# Substitutions in a minibinder against an AAA family ATPase

A phenylalanine on a loop of the target, an AAA family ATPase from Enterobacteriaceae, meets several residues of the starting 72-residue minibinder, mostly around the turn between its second and third helices. All structures and binding effects here are model predictions, untested by experiment.

Target sequence: MSLGNAIHLVGASGSGTTSVGRRLADILCLPHYDTDTFYWEKSEVPFSQPREESDRIKMLSLVLQSSDSWVLSGSLCGWGDVFVPRFTLVVWLRVNHDIRMKRLLARETARYGDAILNGGEYEEMHKAFMYWAGGYDFSEDISRNASRHNNWLKDIECPVKVVFNEGTLDETVNLIIDELKIG

Starting binder: DDDDDDDEDKALRKAEKIKKERFRKLFKKDPEKALEELEEEIDKTSDHMIAGYLMILLKILKNLLKKKKKKN

Backbone model:
Amino acid sequence: MSLGNAIHLVGASGSGTTSVGRRLADILCLPHYDTDTFYWEKSEVPFSQPREESDRIKMLSLVLQSSDSWVLSGSLCGWGDVFVPRFTLVVWLRVNHDIRMKRLLARETARYGDAILNGGEYEEMHKAFMYWAGGYDFSEDISRNASRHNNWLKDIECPVKVVFNEGTLDETVNLIIDELKIG
Amino acid sequence: DDDDDDDEDKALRKAEKIKKERFRKLFKKDPEKALEELEEEIDKTSDHMIAGYLMILLKILKNLLKKKKKKN
Repeated sequence: MSLGNAIHLVGASGSGTTSVGRRLADILCLPHYDTDTFYWEKSEVPFSQPREESDRIKMLSLVLQSSDSWVLSGSLCGWGDVFVPRFTLVVWLRVNHDIRMKRLLARETARYGDAILNGGEYEEMHKAFMYWAGGYDFSEDISRNASRHNNWLKDIECPVKVVFNEGTLDETVNLIIDELKIG
Repeated sequence: DDDDDDDEDKALRKAEKIKKERFRKLFKKDPEKALEELEEEIDKTSDHMIAGYLMILLKILKNLLKKKKKKN
């Protein structure tokens, strides 16, 4: 029986799956993978072309075969259900709606400045993104929502734990480590 | 006077053109599949401005499909 730690992190935009996953992997001395690497073809224009599903599965299979233990950040919904039996822990990272929206706005403001303000070059795209991201908690019209993640998680055989990422990065990572000790 | 932003802005404008062309072609062939794939790409895109653009495009295409389904 393998006692490896094959950990998957899922959550909304702004929930911190990549940053928490990377820090957790560092502390546990495990490789960290992000599903974005497998979903998108490499190109000079990022996020322009999805990789063929069979190629995503091949690529992810190869890296996950190299060890019994790893941390995988990001959603597999719609293409990666074949990997679900490999997980030993799935963490649903949650963040209070108001906190998550403040974090997203702060990140947008820091990166784009006045371009996202009224009359700015990116105003409409910013508003559309915030609308989409805000729908996670309450909308049934936005496809990435809490209900969809909950339904996807219900059939997972390994432990599934809800962890709130509302404090510091290390506080959140310690909560996840505590779940491993309990298991 | 905006040298450091030119390459990033060009990359975003190229992404918009690629997405617009690809999804409008798919929409002509199979409107429901186009909307489904567009929603999936929004879900998988970690760049906030590209996700925002895809949401704008999704709203436009949903409205076009709605109009096509009406009696007139």

Each candidate is made from the working design, the best so far, and compared with it. Substituted positions are the binder's, and the residues they contact are the target's.

## Outer contacts and the turn

Candidate 1 changes I to R at position 18, which lies against target V45 and S48, and I to E at position 56, against E124, M125 and A128. It is predicted to diminish binding sharply. No reliable bound structure emerges, so new contacts are unknown. Both substitutions put charge into nonpolar contacts, and the glutamate may also repel E124.

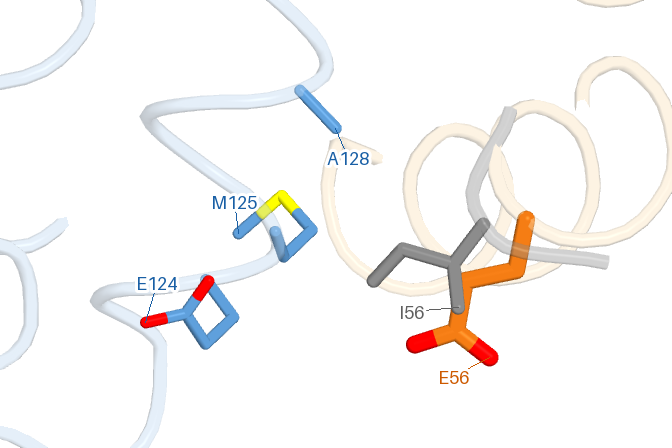
I to E at binder position 56 near target E124, M125 and A128, with the old side chain gray, the new one orange and target residues blue. In every panel, a dashed line is a polar contact in that particular model; some don't hold up in repeat predictions, and the text doesn't count them.

Candidate 2 changes D to T at position 6, which has no stable contact, and T to A at position 45, which rests on the loop phenylalanine, F47. It comes out far behind in the prediction. Position 6 stays free, while the alanine leaves F47 and only grazes W40, making lost packing at the turn the likelier cause.

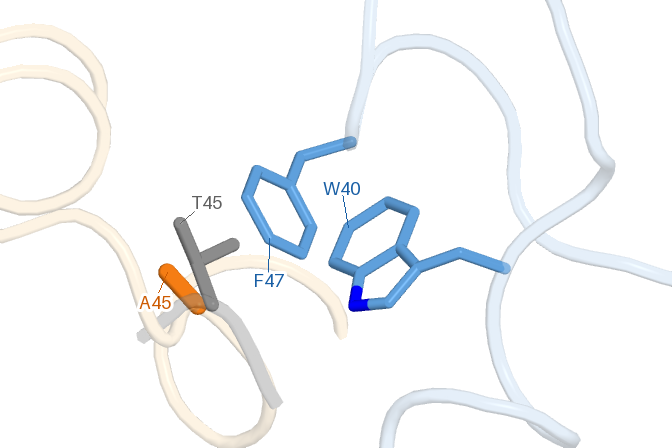
T to A at position 45, with target W40 and F47.

## The end of helix 2 and the turn

Candidate 3 changes I to L at position 42, against W132, and K to Q at position 44, which touches Y39 and hydrogen-bonds to W40 and the C77 backbone. The pair is expected to enhance affinity and becomes the working design. Leucine keeps W132, while glutamine trades the C77 bond for hydrogen bonds to the side chain and backbone of S75. A neutral amide may suit this polar spot better than a charge, though neither substitution is tested alone.

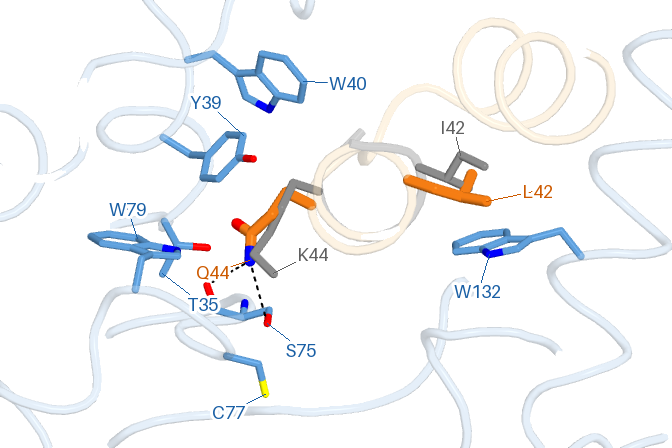
K to Q at position 44 and I to L at 42, with target Y39, W40, S75, C77 and W132.

Candidate 4 changes K to Q at position 19, which hydrogen-bonds to the F47 and S48 backbone, and Q to L at position 44, the partner of S75. A large reduction in affinity is expected. Leucine touches Y39, S75 and W79, but both positions lose their hydrogen bonds, which added nonpolar contact apparently cannot replace.

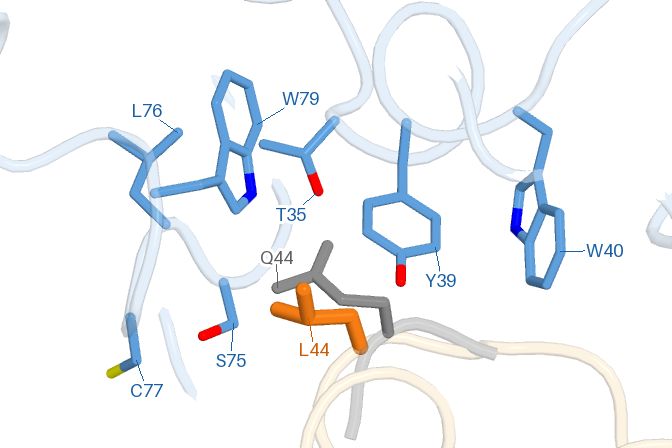
Q to L at position 44, with target Y39, W40, S75 and W79.

Candidate 5 changes S to D at position 46, hydrogen-bonded to D36, and A to F at position 51, against W132. The prediction puts it far behind. The new aspartate sits close to D36, probably turning attraction into repulsion. Phenylalanine reaches W40 as well as W132, and its bulk may also contribute.

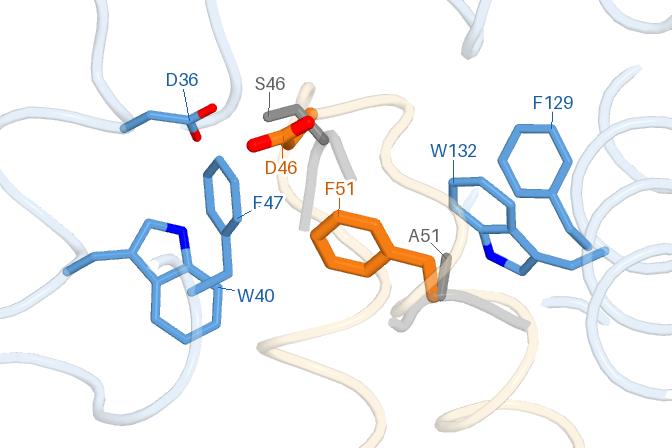
S to D at position 46 and A to F at 51, with target D36, W40, F47 and W132.

## The aromatic surfaces and their rim

Candidate 6 changes L to R at position 42, against W132, and M to T at position 49, nestled among Y112, Y122, M125 and H126. It is predicted to diminish binding. Arginine keeps W132 and hydrogen-bonds to S143. Threonine bonds to Y112 and touches M125 but loses Y122 and H126, suggesting it is too short for this pocket.

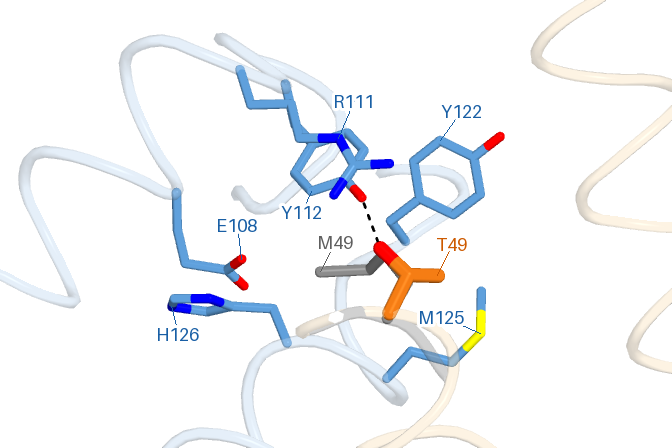
M to T at position 49, with target Y112, Y122, M125 and H126.

Candidate 7 changes E to F at position 16, against M125, and I to K at position 50, against F47. It comes out behind in the prediction. The new ring leaves M125 and merely brushes F47. Lysine still touches F47 but is probably a poorer partner for it than a branched hydrocarbon.

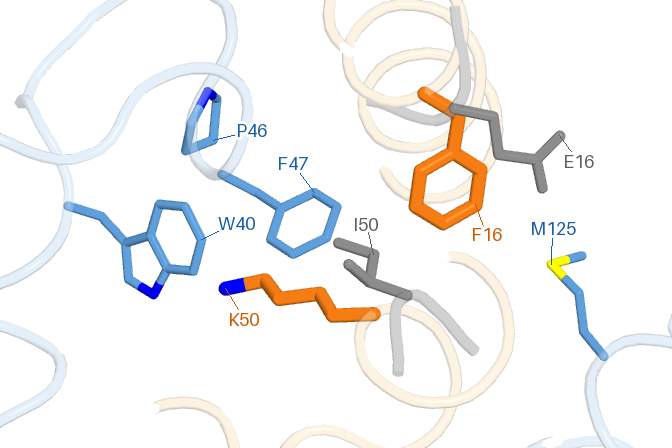
I to K at position 50 and E to F at 16, with target F47 and M125.

Candidate 8 changes A to E at position 15, which skims V45 and P46, and D to K at position 43, which hydrogen-bonds to S75 and, through its backbone, to R144. These substitutions are expected to reduce affinity. Glutamate lies against V45. Lysine loses those bonds and settles by S143, near R148, where like charges plausibly repel.

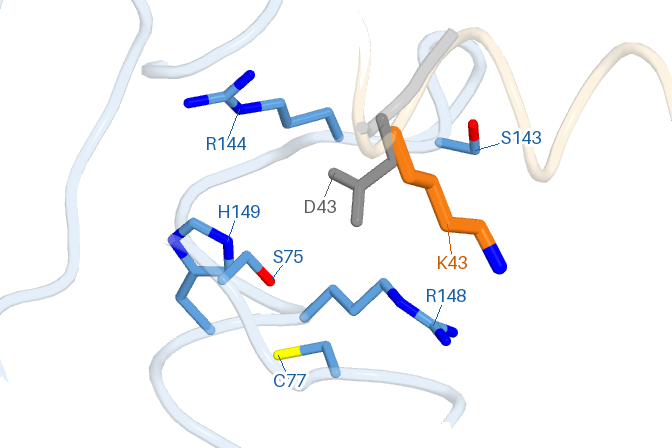
D to K at position 43, with target S75, S143, R144 and R148.

Candidate 9 changes E to Q at position 40, which touches Y39 and forms a salt bridge with R56, and E to W at position 41, against W40 and P50. Predicted binding is about unchanged, and neither is kept. Glutamine trades the salt bridge for a bond to the C77 backbone, and tryptophan adds S48. Binder I18 and K19 lose S48, perhaps offsetting any gain.

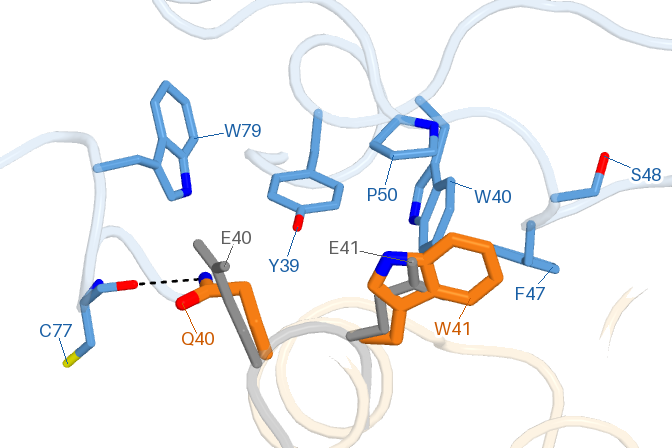
E to W at position 41 and E to Q at 40, with target Y39, W40, S48, P50 and C77.

Candidate 10 changes I to V at position 50, against F47, and Y to T at position 53, against M125. The prediction places it behind the working design. Valine retains F47, but threonine scarcely reaches M125. Both side chains are smaller and likely cover less nonpolar surface.

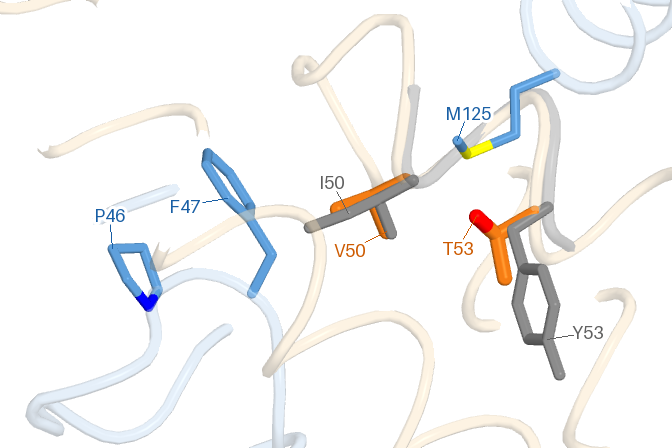
I to V at position 50 and Y to T at 53, with target F47 and M125.

Candidate 11 changes E to R at position 40, the partner of Y39 and R56, and I to E at position 50, against F47. The pair is predicted to diminish binding. Arginine loses the salt bridge and most contact with Y39, while glutamate stays against F47. Since glutamine also lacks that bridge, the likelier costs are a positive charge near R56 or a charge against the ring.

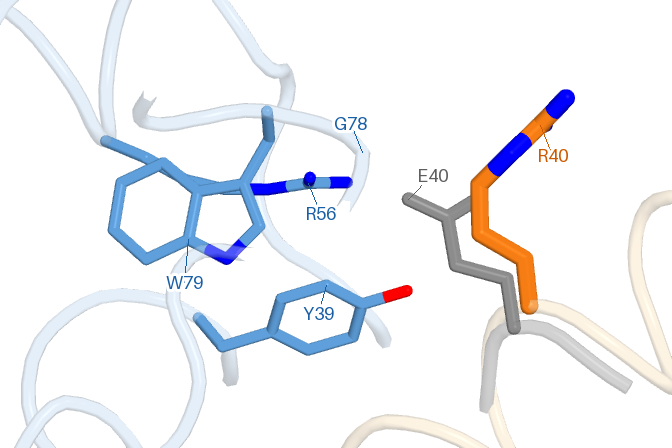
E to R at position 40, with target Y39 and R56.

## The edges of the site and the start of helix 3

Candidate 12 changes E to R at position 16, against M125, and D to G at position 47, against F47. It comes out level in the prediction and is not retained. Arginine keeps M125. Glycine loses F47 but makes backbone hydrogen bonds to S13 and R107, which may compensate.

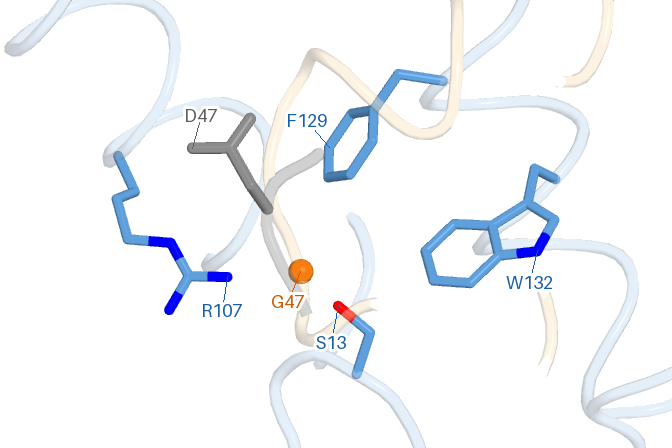
D to G at position 47, with the old binder overlaid on the new pose, near target S13 and R107.

Candidate 13 changes E to D at position 8, now only grazing R111, and E to Q at position 40, beside Y39 and R56. Affinity is expected to stay similar, so the working design stands. Aspartate has no stable contact, and glutamine keeps Y39 while bonding to the G78 backbone. The R56 salt bridge again appears replaceable.

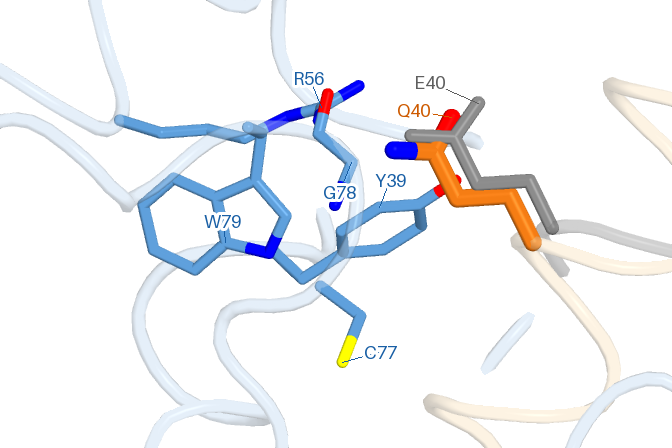
E to Q at position 40, with target Y39, R56 and G78.

Candidate 14 changes A to I at position 11, which skims V45 and P46, and E to M at position 41, against W40 and P50. Little change in binding is predicted, and both are dropped. Isoleucine meets V45 and P46 more fully, and methionine keeps the existing partners. Position 41 seems to accept varied side chains long enough to reach them.

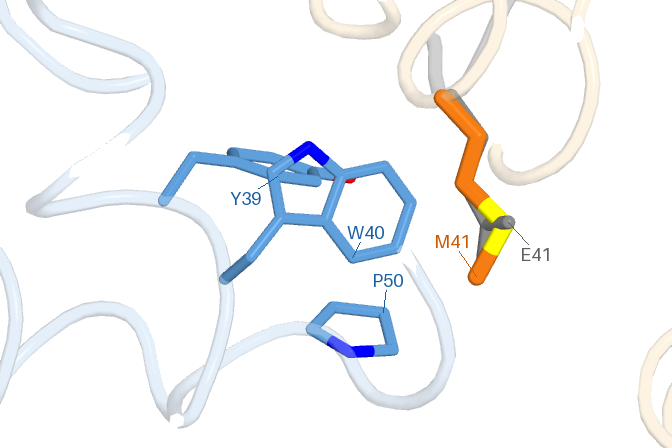
E to M at position 41, with target Y39, W40 and P50.

Candidate 15 changes A to N at position 11, near V45 and P46, and H to Y at position 48, which touches F129 and hydrogen-bonds to E108. The prediction shows a near tie, leaving the working design in place. Asparagine only brushes E44 and V45. Tyrosine adds L104 and R107 and moves the hydrogen bond to R107, apparently an even exchange.

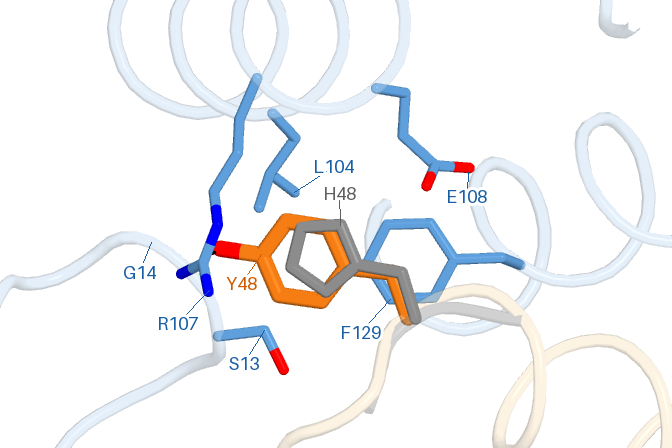
H to Y at position 48, with target L104, R107, E108 and F129.

Candidate 16 changes A to L at position 11, near V45 and P46, and A to I at position 51, against W132. It is predicted to boost binding and becomes the working design. Leucine lies against E44 and V45, while isoleucine spans F129 and W132. Both plausibly fill space left by alanine, but their contributions are not separated.

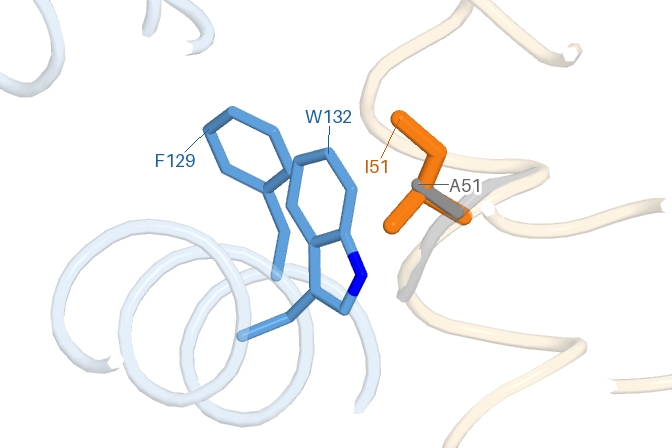
A to I at position 51, with target F129 and W132.

## The whole interface

Candidate 16 is the best design overall, ahead of the start in the prediction and with a confidently modelled interface. It carries A to L at position 11, I to L at 42, K to Q at 44 and A to I at 51.

Final binder: DDDDDDDEDKLLRKAEKIKKERFRKLFKKDPEKALEELEEELDQTSDHMIIGYLMILLKILKNLLKKKKKKN

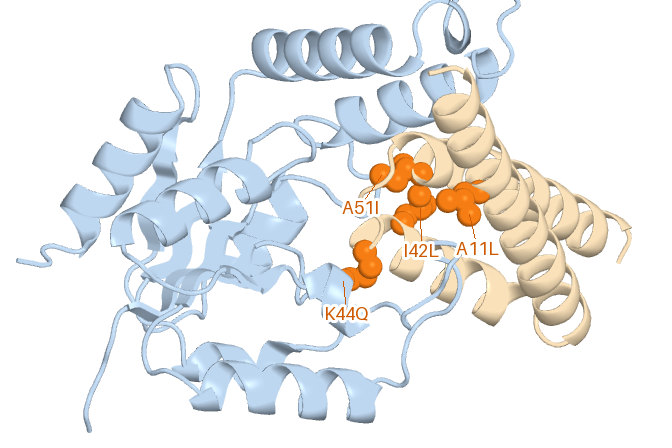
The final complex, with the target pale blue, the binder pale orange and side chains that differ from the start as orange spheres.

Because substitutions come in pairs, preferences at single positions are inferences. The predictions favor well-fitted nonpolar contacts: binder T45 and I50 against target F47, a long M49 in the pocket by Y112 and Y122, and Y53 and I56 over M125. They also favor a medium aliphatic side chain at position 51 against F129 and W132, with binder L11 and I18 covering V45.

The favored polar contacts are an amide at position 44 and an acid at 43 for target S75, a small neutral hydroxyl at 46 for D36, and a donor at 19 for the F47 backbone. Positions 41, 47 and 48 tolerate the alternatives tried, and 40 accepts glutamine. The predictions argue against charges at positions 18, 50 and 56, smaller side chains at 45, 49 and 53, and like charges beside target D36, R56 or R148.